# A nanobody against a molybdopterin synthase sulfur carrier subunit

A phenylalanine in a surface loop marks this site on the molybdopterin synthase sulfur carrier subunit from Pseudidiomarina. Other phenylalanines lie nearby, along with lysines on a strand and a proline-rich stretch near the C-terminus.

Target sequence: MVKVKFFAALRERLNCAELTLDCGPNETLATLRARLVDLHPSWQTELHDKDVLCAKNFSFCGWQDRVSAGDELAFFPPVTGG

Starting nanobody: QVQLQESGGGLVQAGGSLRLSCAASGTISSINISGWYRQAPGKERELVAGIDSDGDTKYADSVKGRFTISRDNAKNTVYLQMNSLKPEDTAVYYCAVMAPRSSGRAGPEEYWGQGTQVTVSS

Predicted structure:
Amino acid sequence: MVKVKFFAALRERLNCAELTLDCGPNETLATLRARLVDLHPSWQTELHDKDVLCAKNFSFCGWQDRVSAGDELAFFPPVTGG
Amino acid sequence: QVQLQESGGGLVQAGGSLRLSCAASGTISSINISGWYRQAPGKERELVAGIDSDGDTKYADSVKGRFTISRDNAKNTVYLQMNSLKPEDTAVYYCAVMAPRSSGRAGPEEYWGQGTQVTVSS
């Protein structure tokens, strides 16, 4: 299981602060982001169409970084406000 | 523009305590993740403790039960209380925060302090 949190205006626009998701084999931040949109099609504008920053286990990460069970992921917008 | 000011480091005997402070300045409306990291000579920088805007924390196994991270939102300050210090805790300690840029320019923003030396003598 992987914990996913959304921060700042992203939390408000998704109306979701956090969720838990199973970790697939060879999961990356990018594949997980895509799976979130598959599960929540209404999130496409915020998570697919817009730029989003990510962190893994309290450190900035890239979209091609691997995700493992037990990881905590954070997504937030690249600019404040909006 | 976010600037971080660390304080509270120094020399302490084993078993002693120190409290590190990291004050963030500038317009800070969206610090979402902050933490303390350390780097000993010849080693890579490692996470010591992290805290997010919800108050959730994560600690390195080597410091669990001895160190406590906390945040004062009114002062935009992150603290690290270090108890039962060991010589192995000797390192430069860095404060870092993760926040979006206040400008419209895209890209991740990770802000770091200059570091504060913690030395634990036996």

Numbering is sequential along each chain, without an antibody scheme. Every structure and outcome here reflects how a prediction model sees the interface, and none comes from the laboratory.

The loop phenylalanine is target F58, which initially meets binder I33, Y37, L47 and K58. The binder's CDR2 aspartates D52, D54 and D56 pair with the basic patch of target K3, K5 and R11, while CDR3 covers target F60 and the C-terminal stretch. Each candidate is made from the running best and compared with it.

## The loop bearing F58 and F60

With E110Q in CDR3, predicted affinity is essentially unchanged. Glutamine lies against target F60 as glutamate does, suggesting that the charge matters little here. The starting design remains the running best.

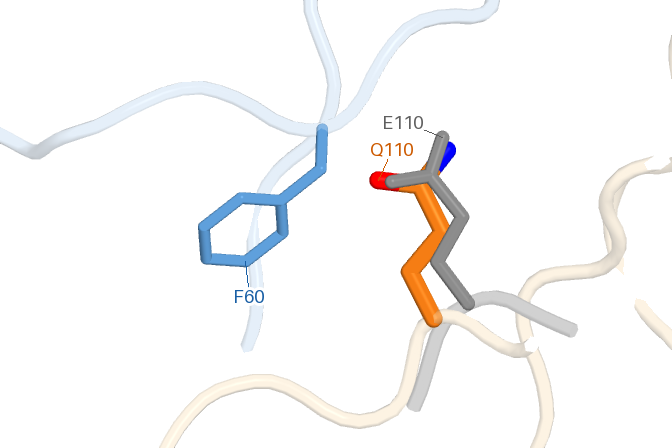
E110Q beside target F60, with the old side chain gray, the new one orange and target residues blue. Throughout, dashed lines are the polar contacts of just the one model drawn; only those that persist from model to model count as bonds in the text.

The CDR1 candidate I33V/S34L is expected to be a weaker binder. Originally I33 rests on target F58 and S34 only grazes it; the variant has no reliable placement. Valine may offer too little surface, or leucine may crowd the ring.

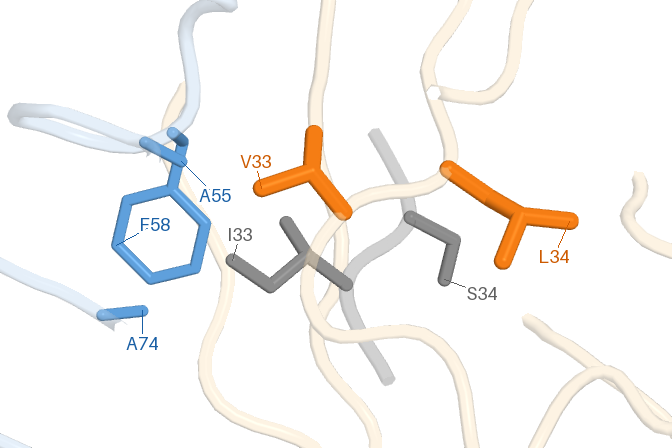
I33V/S34L with target A55, F58 and A74.

K58S, in the binder's CDR2, brings a predicted loss. The lysine lies along target N57 and F58, whereas the serine variant cannot be positioned with confidence. Lysine's long hydrocarbon stem probably supplies packing that serine cannot.

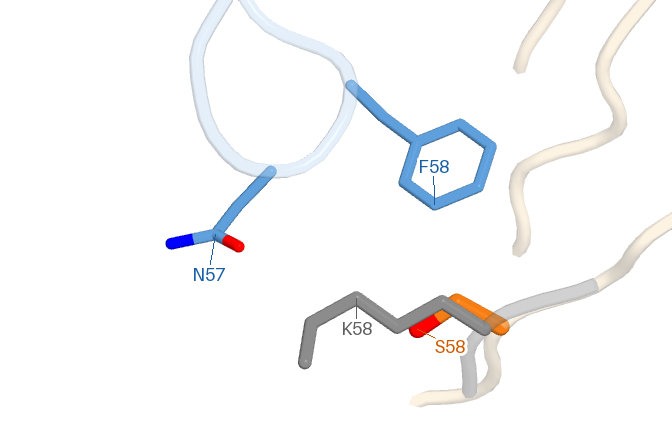
Binder K58S with target N57 and F58.

## CDR3 and the C-terminal stretch

G107R/Y111D, in CDR3, is computed to be favorable and becomes the running best. Neither new side chain explains this directly: R107 makes no lasting contact where glycine brushed target L53, and D111 only skims target F60 where tyrosine had no regular partner. Elsewhere, binder I33 reaches target F7, binder P100 meets target A8, and binder R105 forms a salt bridge with target D51, although E110 leaves F60. The benefit may come from a rearranged loop.

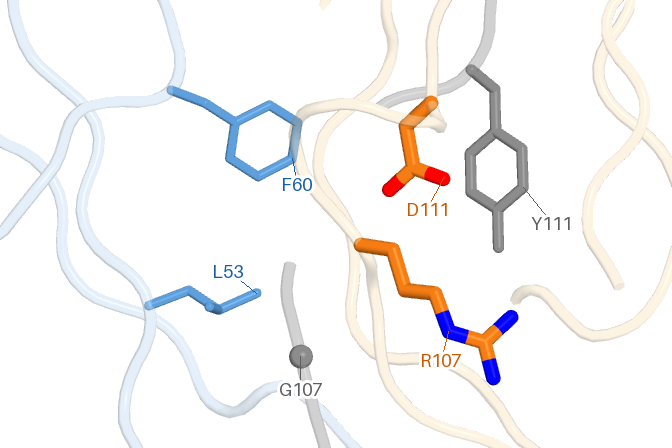
G107R/Y111D with target L53 and F60.

Predicted affinity rises with M98I/P108F, also in CDR3, and both changes are carried forward. The binder shifts on the target. I98 retains methionine's contacts with target S59, F60 and F76 but gives up F58. Where proline touched target F60, F108 spreads across A8, F76, P77, V79 and T80 and makes a backbone hydrogen bond with P78. An aromatic ring suits this largely nonpolar surface, though the pair shares the credit.

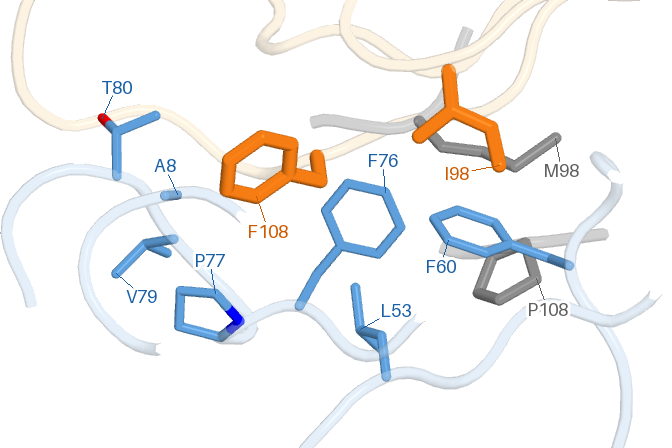
M98I/P108F with target A8, F60, F76, P77, V79 and T80.

## The central face and the basic patch

N32L/G50K, spanning CDR1 and CDR2, is expected to reduce affinity sharply. Binder N32 normally touches target F76, and G50 sits at the edge of target F58. No dependable complex emerges for the variant. A long, charged lysine may not fit in glycine's place, but leucine could also contribute.

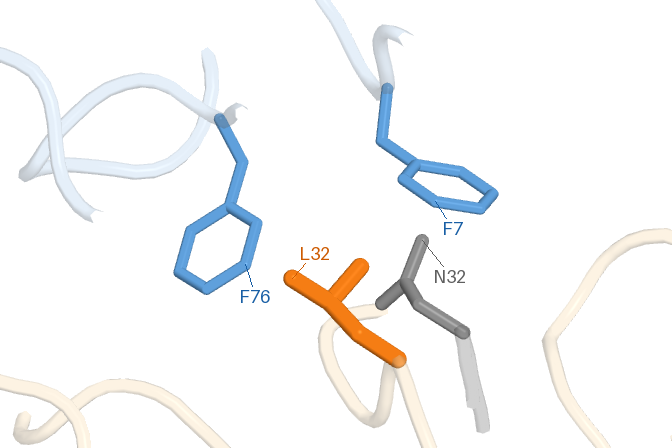
N32L with target F7 and F76.

For the CDR3 pair I98L/G104V, predicted affinity falls. Leucine keeps target F60 and F76 but loses S59, and V104 lacks glycine's backbone hydrogen bond to target T80. Either the altered branching or a less flexible loop could be responsible.

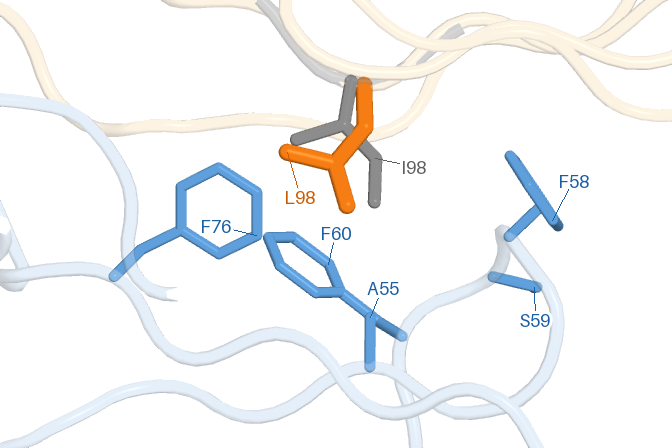
I98L with target F58, S59, F60 and F76.

D56Y/K58D in CDR2 produces a large predicted loss. Binder D56 forms salt bridges with target K3 and K5, despite the nearby like charge of E18. Binder K58 covers target F58 and hydrogen-bonds to the backbone of G70. The variant has no trustworthy pose, plausibly because it sacrifices both the charge pairing and the lysine's reach.

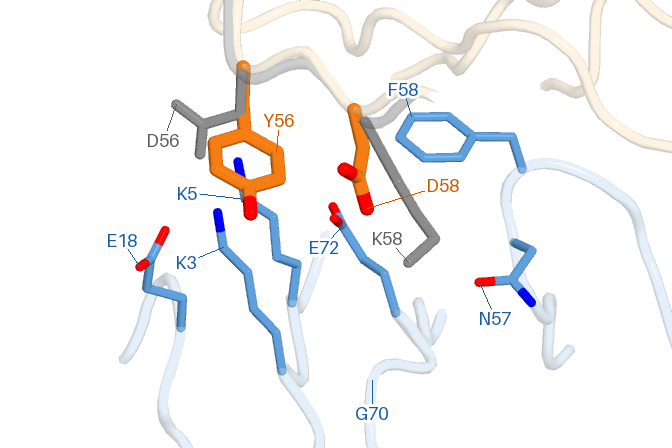
D56Y/K58D laid onto the earlier design's pose, with target K3, K5, E18, F58 and G70.

I33K/I51D is computed to be strongly unfavorable. Yet K33 preserves isoleucine's packing on target F7, F58 and F76, adds A74 and forms a salt bridge with E72. Binder position 51 hardly meets the target either way, while binder Y37 loses its hydrogen bond to the backbone of target N57. The contacts explain little. Burying lysine among aromatic rings may be costly, as may an aspartate at a position that usually faces the nanobody's core.

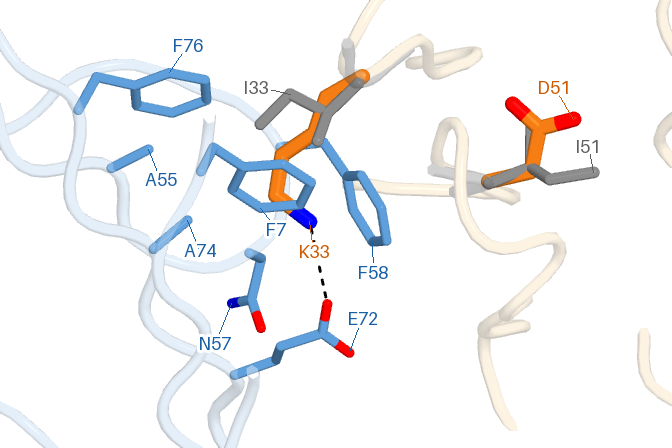
I33K/I51D with target F7, N57, F58, E72, A74 and F76.

## CDR3 around T80

P100S/F108L is expected to be a weaker binder. Serine exchanges proline's packing on target T80 for a hydrogen bond. Leucine keeps target F76, T80 and the backbone bond to P78, but loses A8, P77 and V79. Binder G104 and A106 also lose hydrogen bonds to T80. The new polar contact apparently cannot offset these losses.

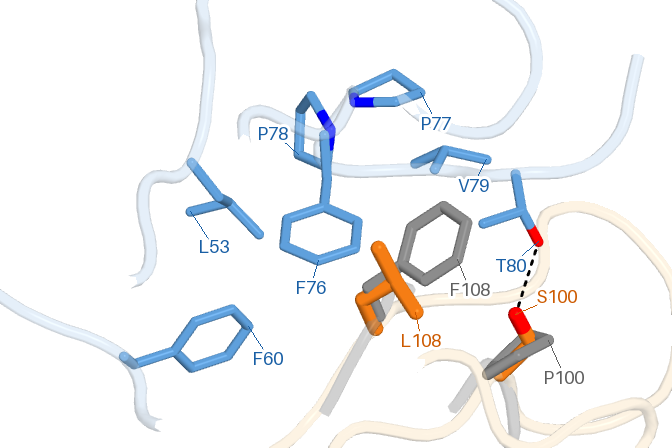
P100S/F108L with target F76, P77, P78, V79 and T80.

With I98S/A106Q, predicted affinity falls steeply. S98 still touches target F60 and F76 but not S59, and Q106 lacks alanine's backbone hydrogen bonds to target T80. The binder shifts: its framework residues Y37 and L47 lose contacts with the F58 loop, and its D56 approaches the like-charged target E72. A small polar residue at 98 probably fills this aromatic neighborhood poorly, although its effect is not isolated.

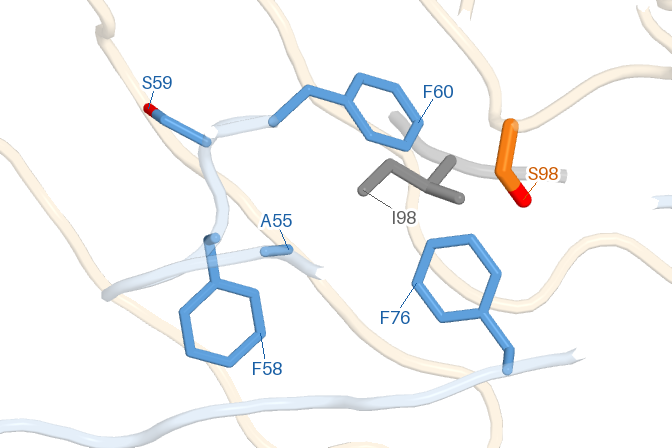
I98S with target F58, S59, F60 and F76.

## CDR1 over F7 and F76

N32Y is expected to enhance affinity and becomes the running best. Asparagine touches only target F76, while tyrosine also covers F7 and A8. As this is a single change, the gain belongs to the tyrosine, most likely through its broader packing surface.

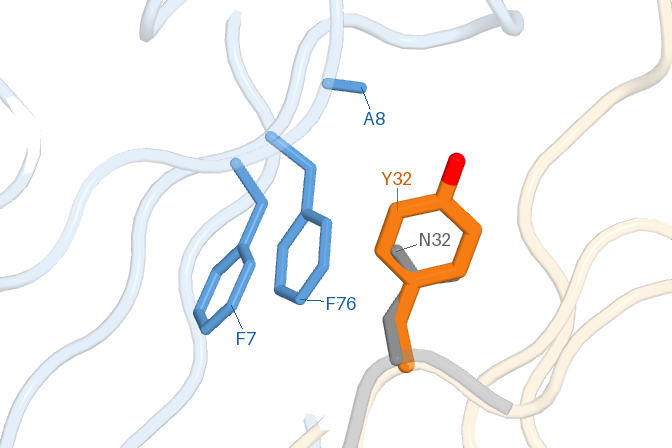
N32Y with target F7, A8 and F76.

Y32H/I98L gives a predicted loss. Histidine holds on to target F7 and F76 but misses A8, and L98 again loses target S59. Both changes reduce coverage, so either may matter.

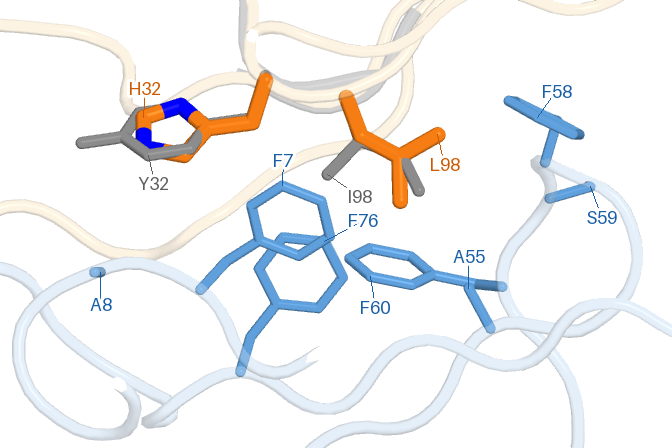
Y32H/I98L with target F7, A8, S59, F60 and F76.

I33M/A106H yields a predicted gain and takes over as the running best. Methionine keeps target F7, F58 and F76 and extends to A74, reaching as far as lysine did but without a charge. H106 maintains alanine's backbone hydrogen bond with target T80, while binder Y37 loses some packing on F58. Better filling at 33 is a plausible cause, though the histidine may help too.

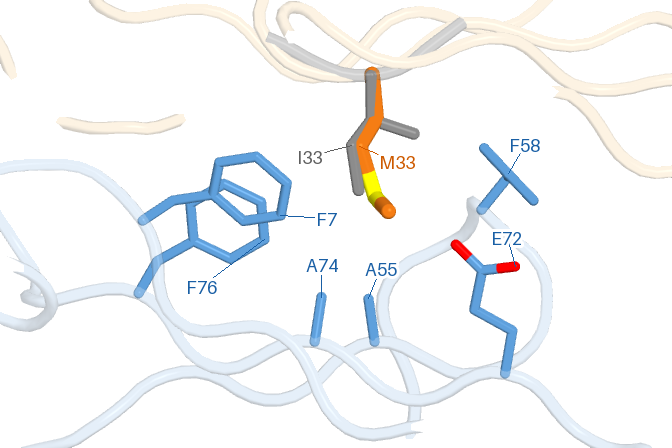
I33M with target F7, F58, A74 and F76.

## CDR2 and position 108

G50A/F108Y is expected to be a much weaker binder. Alanine presses on target F58, which glycine scarcely reaches. Tyrosine retains most of phenylalanine's contacts but loses target A8, and binder R107 leaves target V79. New hydrogen bonds from binder G104 and H106 to target T80 do not compensate. Such modest differences hardly account for the drop; the added methyl or hydroxyl may strain a close fit.

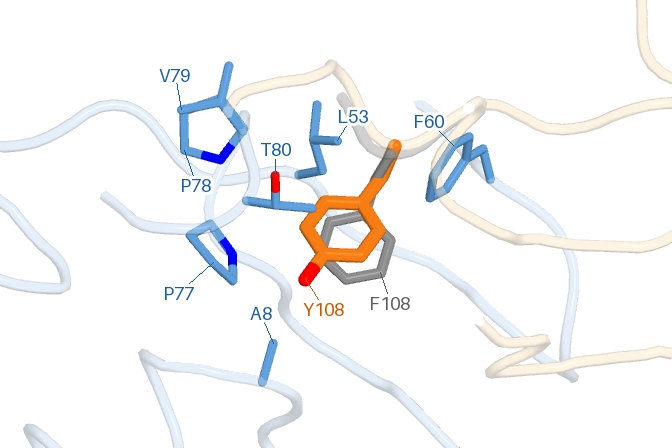
F108Y with target A8, P77, P78, V79 and T80.

D52I/F108Y is likewise computed to be highly unfavorable. Isoleucine forfeits aspartate's salt bridge with target K5, keeps F7 and adds F58 and F76. The complex rearranges, leaving Y108 without a stable contact and pulling binder Y32 and M33 off target F7. The lost charge pair may have helped orient the binder, but the tyrosine is also suspect.

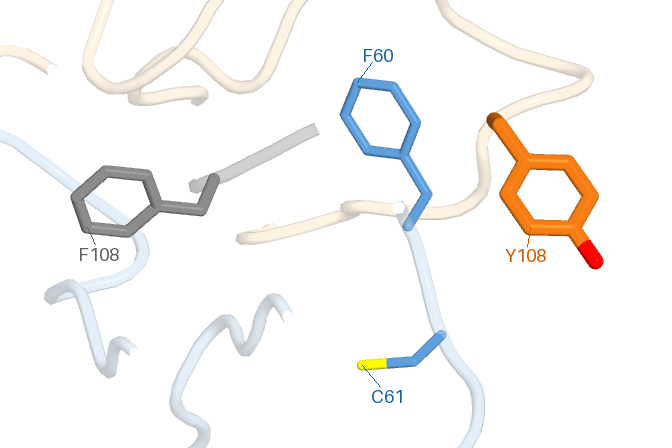
F108Y with target F60 and C61, showing the old binder laid onto the new pose.

## The whole interface

The best design overall carries N32Y/I33M/M98I/A106H/G107R/P108F/Y111D. Its interface is modelled with confidence, and it is expected to be a much stronger binder than the starting nanobody.

Final sequence: QVQLQESGGGLVQAGGSLRLSCAASGTISSIYMSGWYRQAPGKERELVAGIDSDGDTKYADSVKGRFTISRDNAKNTVYLQMNSLKPEDTAVYYCAVIAPRSSGRHRFEEDWGQGTQVTVSS

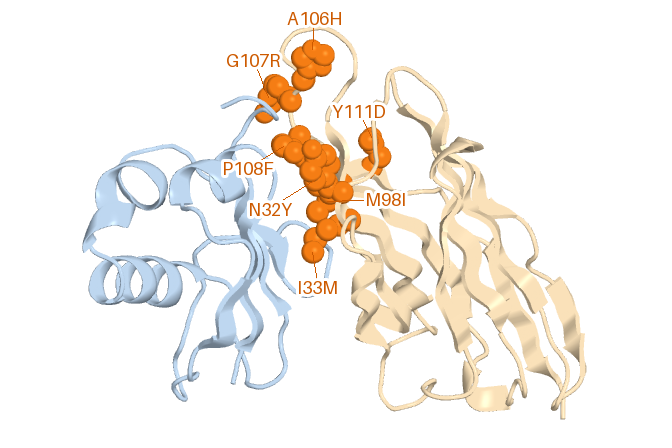
The final complex, with the target pale blue, the binder pale orange and side chains that differ from the start as orange spheres.

The predictions favor broad, mostly nonpolar coverage of target F7, F58, F60 and F76. On the binder, that means tyrosine at 32, a long uncharged methionine at 33, isoleucine at 98 and phenylalanine at 108 against the C-terminal stretch, where CDR3 also makes backbone hydrogen bonds to target P78 and T80. Binder Y37, L47 and the long side chain of K58 enclose the target's F58 loop, and the aspartates at 52, 54 and 56 complement its basic patch.

The predictions argue against shortening binder K58, removing the charge at 52 or 56, enlarging G50, placing charges at 33 or 51, and replacing I98 or F108 even with close relatives. Of these cautions, only the one for K58 rests on a single change; the others come from pairs and are less certain.